# Substitutions in a helical minibinder against an HTH-type transcriptional regulator

The binder covers a long, mostly helical surface of an HTH-type transcriptional regulator from Alphaproteobacteria. This surface runs from the target's N-terminal helix, across a hydrophobic middle, to its C-terminal helix, with charged residues along the margins. The binder, 89 residues long, lays two helices against it.

Target sequence: MTLAKDKLDRFVDRMGLVAEADGLSRIAGRIMGLMVLEGGPLSFSEIAERLDISRASVSTNTRFLERIGVIERVTVKGSRQDHFQLAKAPYARLLEGSVARIKKAQGVVADAKAEVSPEDNERRQRLDELGAFYATLAETFEELVARFDDQR

Starting binder: GEREREKRFLLLVIPLLLRIYSFFKRMEVEMKELVDDVEDDINNGDGDDDDAAANARYRAAYFRHRSFLQRLLSSIDEIISKLLRRIRS

The predicted pose of the binder on its target:
Amino acid sequence: MTLAKDKLDRFVDRMGLVAEADGLSRIAGRIMGLMVLEGGPLSFSEIAERLDISRASVSTNTRFLERIGVIERVTVKGSRQDHFQLAKAPYARLLEGSVARIKKAQGVVADAKAEVSPEDNERRQRLDELGAFYATLAETFEELVARFDDQR
Amino acid sequence: GEREREKRFLLLVIPLLLRIYSFFKRMEVEMKELVDDVEDDINNGDGDDDDAAANARYRAAYFRHRSFLQRLLSSIDEIISKLLRRIRS
Repeated sequence: MTLAKDKLDRFVDRMGLVAEADGLSRIAGRIMGLMVLEGGPLSFSEIAERLDISRASVSTNTRFLERIGVIERVTVKGSRQDHFQLAKAPYARLLEGSVARIKKAQGVVADAKAEVSPEDNERRQRLDELGAFYATLAETFEELVARFDDQR
Repeated sequence: GEREREKRFLLLVIPLLLRIYSFFKRMEVEMKELVDDVEDDINNGDGDDDDAAANARYRAAYFRHRSFLQRLLSSIDEIISKLLRRIRS
């Protein structure tokens, strides 16, 4: 097991760096990499041990990955700990999470515009431009998700 | 006008798609390197039965994920091609 474990550890570390380069948590990338190869279910404690990270880090990063749909929480008979496994469609779920964040940004822009004076045409126009950009971005990512789903 | 705004937005979106493409392509490459590295060492007589069992699991995972990743990368390529055509027209 030492040979395969050493190579798995290297892969997991590299996935952490790939995630970090894209603005995601390095630890989230490491958890995702571990789950892609092992599948789960892995307990909270197993993740902490396998990645040599604090329980606080496991908690923070599994909640993030669960929120965006990449992993899911499962119950394992005979254990009281939370277990996690890779979602069935993690790549689509990751993209769907991006869509959700873009739509949340659209809402923030809309709320900001509602607070601007009706006579402040310059600020309202800038907010309209930003809103239109997020709409374009949302449409693009929604099409990507749809194309990915249709090509099954 | 509205067409010029669309071109500006598409020119901002394409780099984001390229970053997503790069992320998933790198994931596929790293998985393949892992599986190939373990298999090479086993073929050279360096592994034990546990290493061979782990390699079998990692190979199965790689092939499962490869089909999804190849599909995703193709979908991103198609969208980028579509957006580039809209910018040029």

All structures here are predicted, and every outcome is inferred from them without any measurement. Substitutions always refer to the binder, and each variant is built on and compared with the best design so far.

## F9L + L17M

In the first helix, F9 packs against target A132, F133 and T136, and L17 against target T140. The pair is predicted to be tolerated, without gain, so the starting design stays. L9 trades target A132 for L137, while M17 moves to target F141 and L144. Both remain hydrophobic, which probably suits this face of the C-terminal helix.

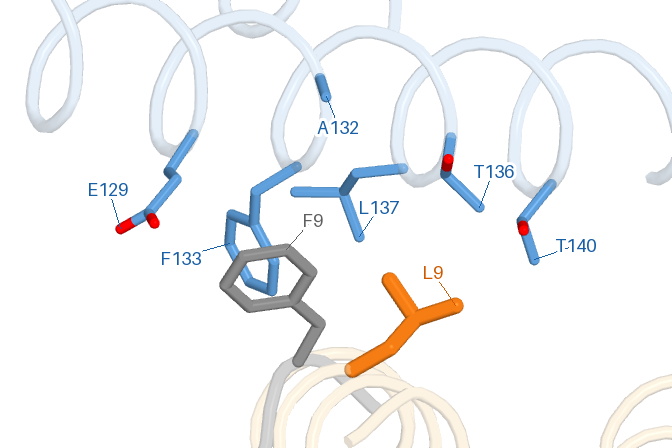
F9L beside target A132, F133, T136 and L137, with the old side chain gray, the new one orange and target residues blue. Only one of the repeated predictions is pictured each time, with dashes for its possible hydrogen bonds; the description keeps to bonds found in a majority of the models.

## D37S + D51N

D37, in the first helix, touches target K7 and forms a salt bridge with R10. D51, in the second, touches target L3 and hydrogen-bonds to the A4 backbone. The ranking is essentially unchanged, and neither substitution is kept. S37 hydrogen-bonds to target K7 and N51 retains the backbone bond, so neutral polar groups appear sufficient.

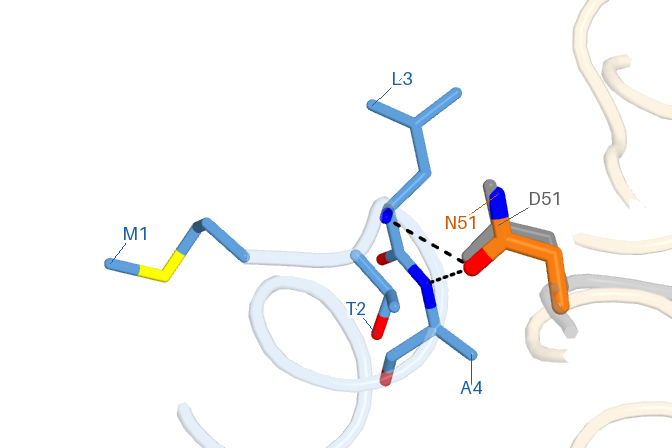
D51N with target T2, L3 and A4.

## M27Y + D51W

M27, midway along the first helix, lies among target M15, M32 and Y91, while D51 bonds to the target backbone. This variant ranks worse. Y27 exchanges target M32 for V36, and W51 packs on target L3, A4 and K7 without the hydrogen bond. Either a rigid ring at 27 or the missing bond could be responsible.

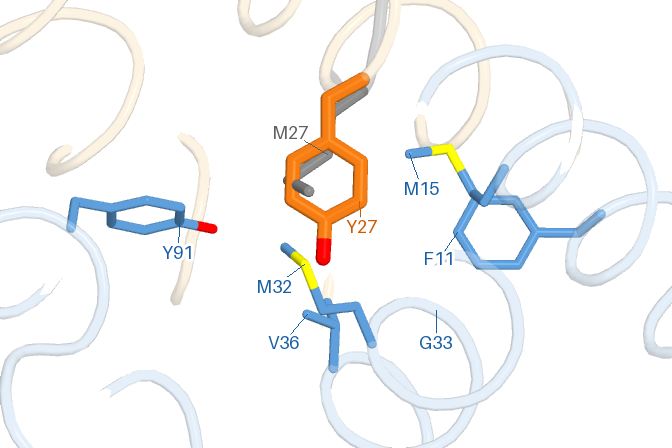
M27Y among target M15, M32, V36 and Y91.

## M27E + D46M

The same well-packed methionine changes together with D46, a loop residue that only grazes target L3. The calculation strongly disfavors the result. E27 retains only target M15, and binder H65 loses its hold on target V36. Since M46 stays peripheral, the likelier cause is a carboxylate placed in hydrophobic surroundings.

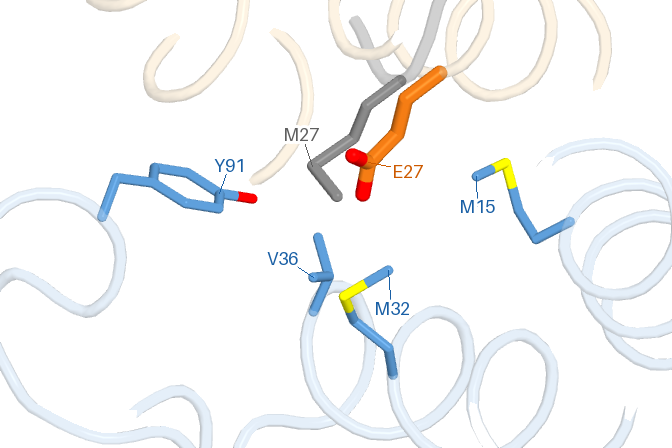
M27E with target M15, M32, V36 and Y91.

## V13A + E78Q

V13 rests on target F133, L137 and T140, and E78, late in the second helix, pairs with target R147. The variant ranks about level and is set aside. A13 hardly reaches the target, while Q78 hydrogen-bonds to R147 and packs against it. Neither the valine's bulk nor the glutamate's charge seems essential.

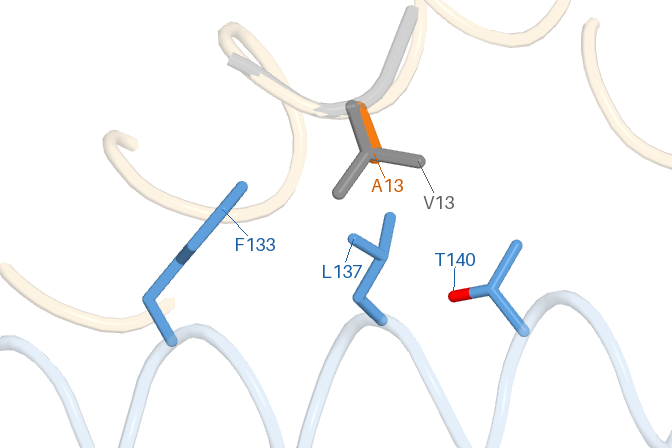
V13A facing target F133, L137 and T140.

## D51H + Y58M

D51 bonds to the backbone of target A4, and Y58, also in the second helix, packs on target L8 and L37 and hydrogen-bonds to E38. Together the substitutions are predicted to be damaging. H51 now touches target T2 and M58 touches target M1, suggesting that the N-terminus sits differently once both original contacts are gone.

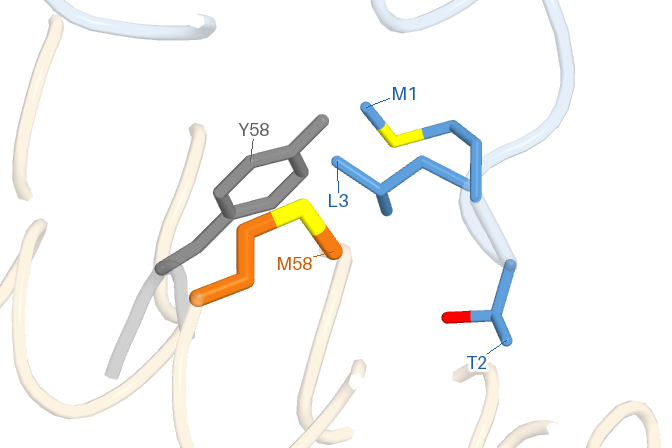
Y58M near target M1, T2 and L3, with the old binder superimposed on the new pose.

## I20M + Y58F

I20, in the first helix, contacts target F141, while Y58 spans target L8, L37 and E38. This variant ranks better and becomes the best design so far. M20 keeps the F141 contact, and F58, lacking the hydroxyl that bonded to target E38, settles on target A4 and L8. Binder M27 shifts from target M32 to V36, and binder L72 gains target L95. Improved nonpolar fit is plausible, although the two contributions cannot be separated.

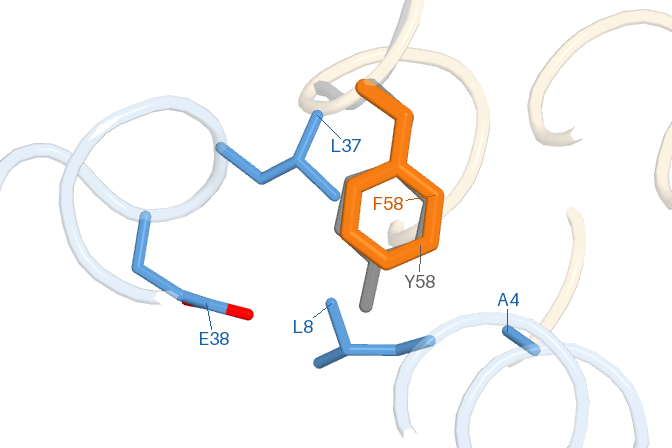
Y58F with target A4, L8, L37 and E38.

## V13T + S75D

V13 packs on target F133, L137 and T140, whereas S75, in the second helix, lies just within reach of target L144, R147 and F148. The calculation disfavors this pair. T13 loses F133, and D75 forms no salt bridge with R147. As alanine was tolerated at 13, the cost more likely comes from polarity near hydrophobic residues, at either position, than from lost packing.

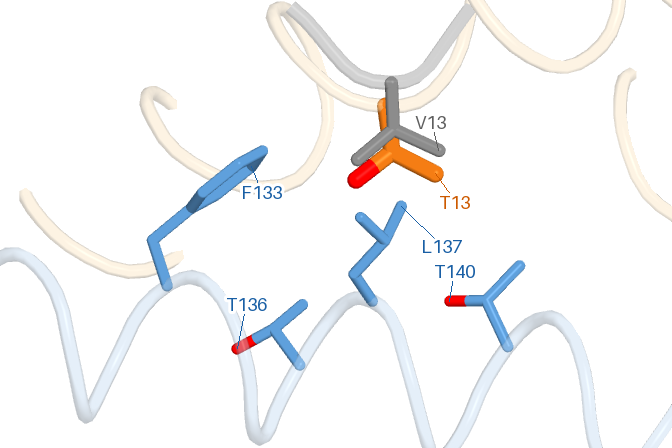
V13T against target F133, L137 and T140.

## L16E + F23D

Both lie in the first helix, where L16 brushes target L137 and F23 packs on target V18, D22 and M32. The variant ranks far worse. E16 makes no stable contact, and D23 keeps only V18 while approaching the like-charged target D22. Lost aromatic packing and repulsion probably combine, though E16 may also contribute.

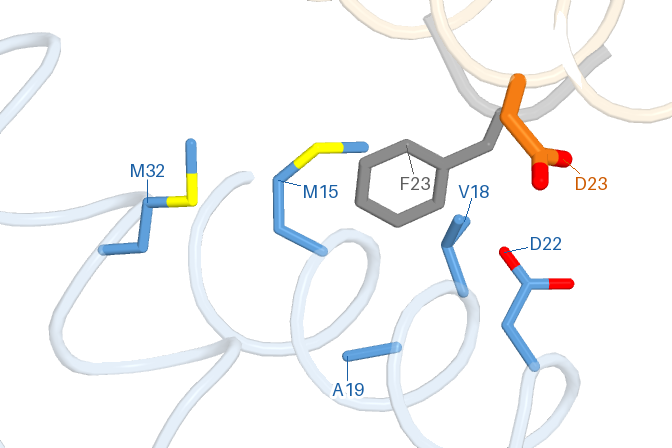
F23D with target V18, D22 and M32.

## A61G + I79S

In the second helix, A61 touches target L37, and I79 lies against target E143, L144 and R147. Shrinking both is predicted to be severely damaging. G61 loses steady contact, and S79 offers only a hydrogen bond to R147. Two nonpolar contacts disappear, and glycine may also destabilize the helix.

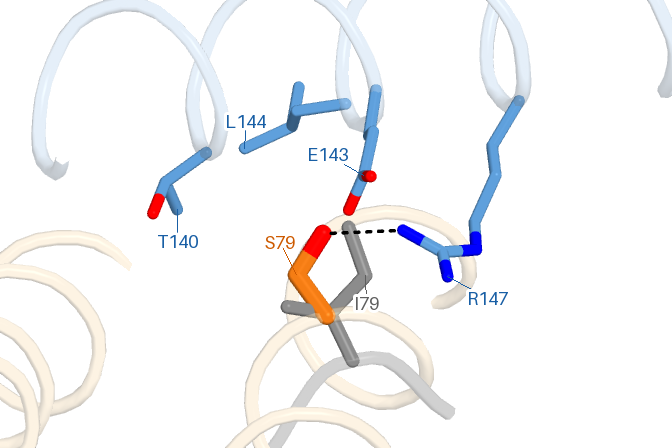
I79S beside target E143, L144 and R147.

## L12I + E30S

In the first helix, L12 touches target F133, while E30 packs on target F11 and R14 and forms a salt bridge with the arginine. The changes are predicted to be tolerated but bring no advance and are not retained. I12 preserves its contact and S30 keeps only F11, so the salt bridge appears dispensable.

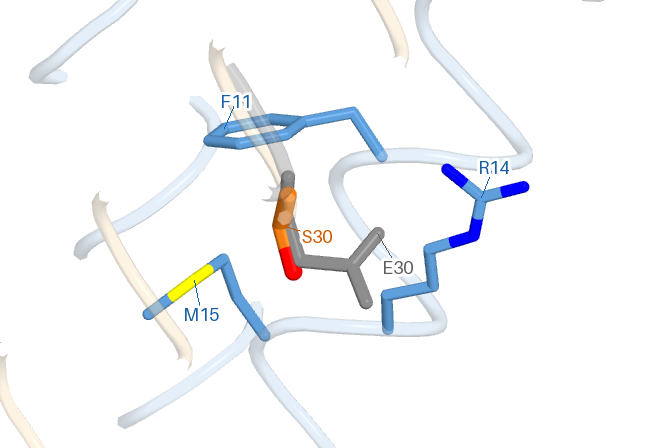
E30S near target F11 and R14.

## F23Y + I79V

F23 covers target V18, D22 and M32, and I79 covers target E143, L144 and R147. The calculation is indifferent to this pair, and the best design so far stands. Y23 packs on target M15, V18 and A19, while V79 keeps E143 and L144. Preserving a ring and a branched aliphatic side chain is apparently enough.

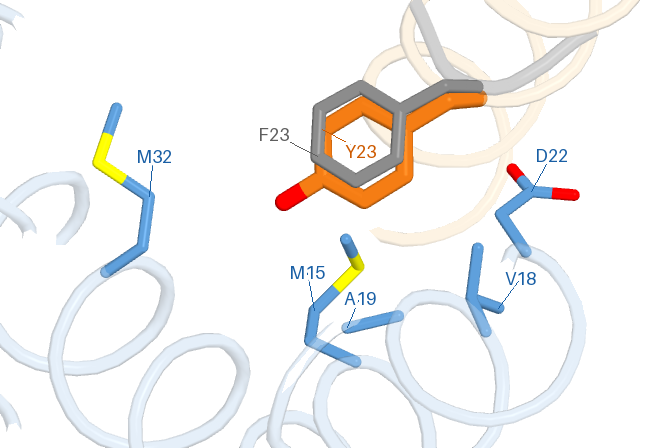
F23Y with target M15, V18, A19, D22 and M32.

## F23D + D37Q

The ring lying on target V18, D22 and M32 is replaced along with D37, which now touches only target K7. A large drop in ranking follows. Q37 keeps its contact, but D23 has no lasting partner, and binder F24 and R26 lose target L94 and V18, respectively. Both aspartate variants fare similarly, which points to position 23 as the main cause.

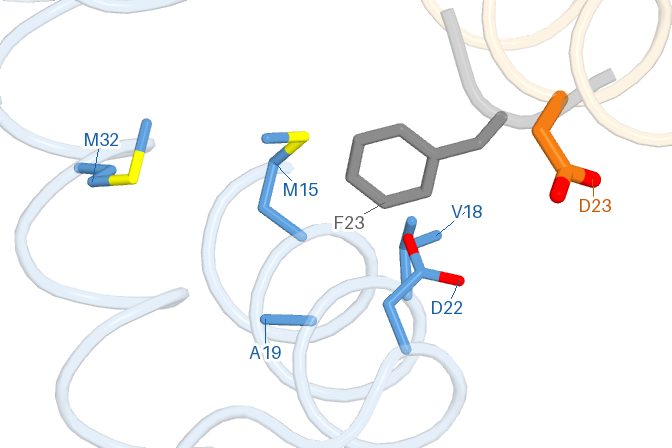
F23D opposite target V18, D22 and M32.

## L72Y + I79Y

L72, in the second helix, packs on target L95 and F148, and I79 on target E143, L144 and R147. The two tyrosines are strongly disfavored by the calculation. Y72 exchanges L95 for target Y91, and Y79 leaves L144 for target T140 and a hydrogen bond to E143. The first helix also loses contacts, suggesting that one or both rings are too bulky.

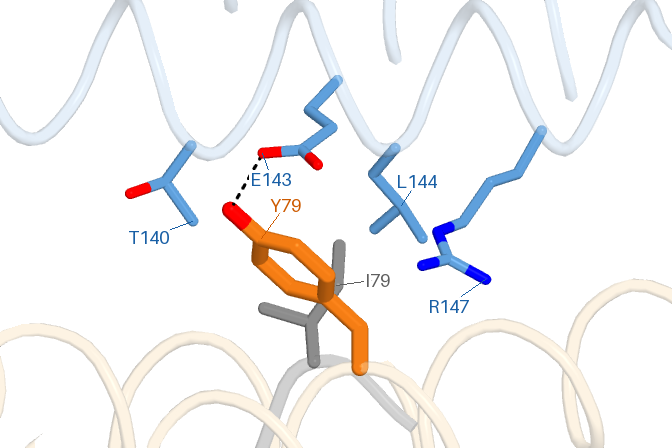
Y79, introduced by I79Y, with target T140, E143, L144 and R147.

## F23Y + A61F

F23 sits on target V18, D22 and M32, and the small A61 on target L37. This combination ranks much worse. Y23 touches target V18 and A19, while F61 reaches target V36, E38, G39 and L86, and binder D51 loses its backbone bond. Because F23Y was tolerated earlier, crowding by F61 is the likelier explanation.

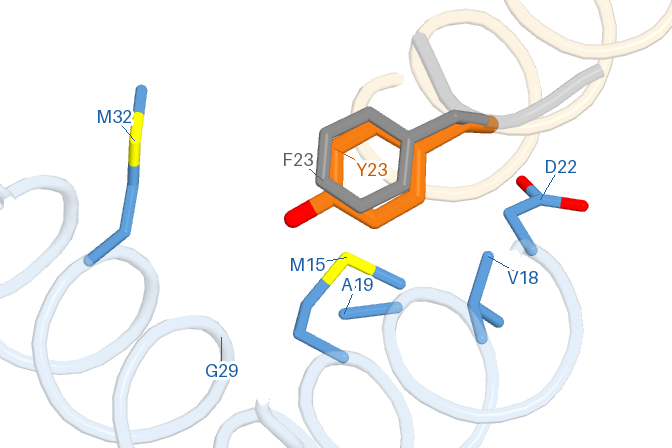
F23Y beside target V18, A19, D22 and M32.

## M27Q + E78L

M27 contacts target M15, V36 and Y91, and E78 pairs with target R147. The predicted damage is severe. Q27 hydrogen-bonds to Y91 but loses V36, and L78 packs on R147. Since position 78 has already given up its charge without penalty, a polar amide in the hydrophobic site at 27 is the stronger suspect.

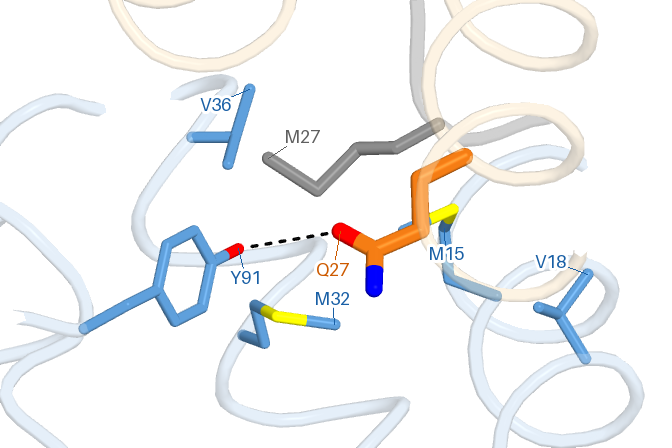
M27Q among target M15, M32, V36 and Y91.

## E30P + L34I

E30 lies on target F11 and R14, and L34, one turn further along, on target K7, F11 and L37. The variant ranks far below the best design so far. P30 packs on target F11, R14 and M15 without the salt bridge, and I34 loses L37. Serine was tolerated at 30, so proline probably disturbs the helix, with an uncertain contribution from I34.

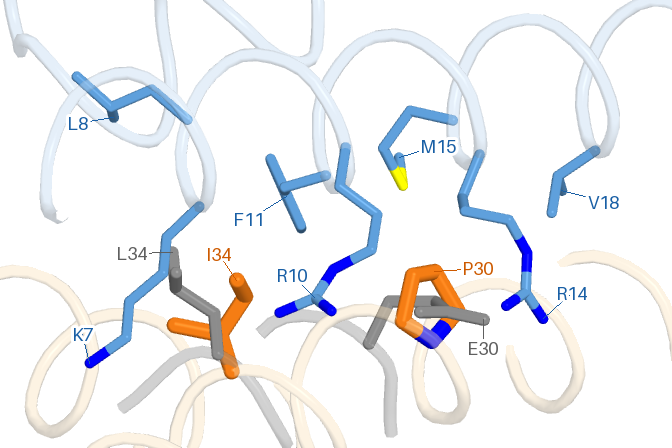
E30P + L34I with target K7, F11, R14 and M15.

## A54L + E78Y

A54, early in the second helix, scarcely touches target A4, while E78 forms its salt bridge with target R147. The pair is predicted to be advantageous and is kept. L54 packs on target A4 and K5, Y78 lies against R147, and binder K82 is no longer close to that like-charged arginine. Added packing at both ends of the helix may explain the gain, but neither substitution was tested alone.

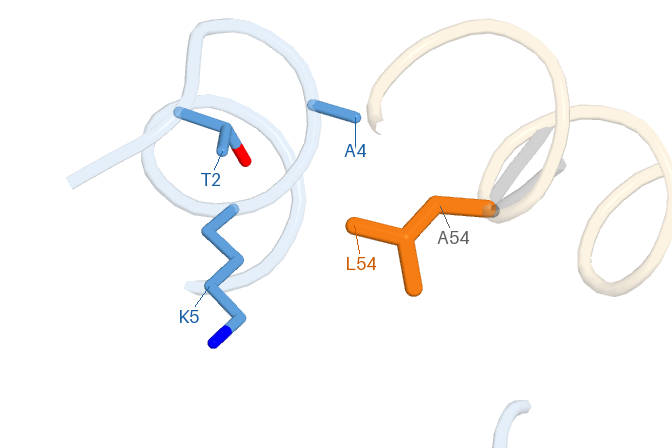
A54L beside target T2, A4 and K5.

## The resulting design

The best design overall carries I20M + A54L + Y58F + E78Y. It ranks better than the start, and its interface is predicted with confidence.

Final binder: GEREREKRFLLLVIPLLLRMYSFFKRMEVEMKELVDDVEDDINNGDGDDDDAALNARFRAAYFRHRSFLQRLLSSIDYIISKLLRRIRS

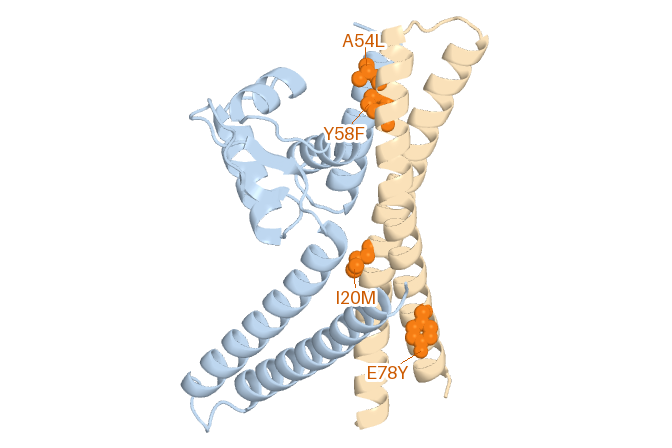
The final complex, with the target pale blue, the binder pale orange and side chains that differ from the start as orange spheres.

## What this target wants from a binder

Because substitutions came in pairs, preferences at single positions remain inferences. The predictions favor a hydrophobic center: an aromatic residue at binder position 23 against target V18, methionine at 27 against target M15, V36 and Y91, and a small alanine at 61 against target L37. Along the target's C-terminal helix, they favor nonpolar residues at binder positions 9, 12, 13, 17 and 20, leucine at 72, and isoleucine or valine at 79.

At the ends, the favored design places leucine at 54 and phenylalanine at 58 against the target's N-terminal helix, and tyrosine at 78 against target R147. Position 51 appears to suit aspartate or asparagine, which bond to the target backbone, whereas salt bridges from 30, 37 and 78 seem optional.

The predictions argue against acidic residues at 23 or 27, glutamine at 27, proline within the first helix, and large rings where the second helix fits closely. A new hydrogen bond does not appear to compensate for lost hydrophobic packing at 27 or 79.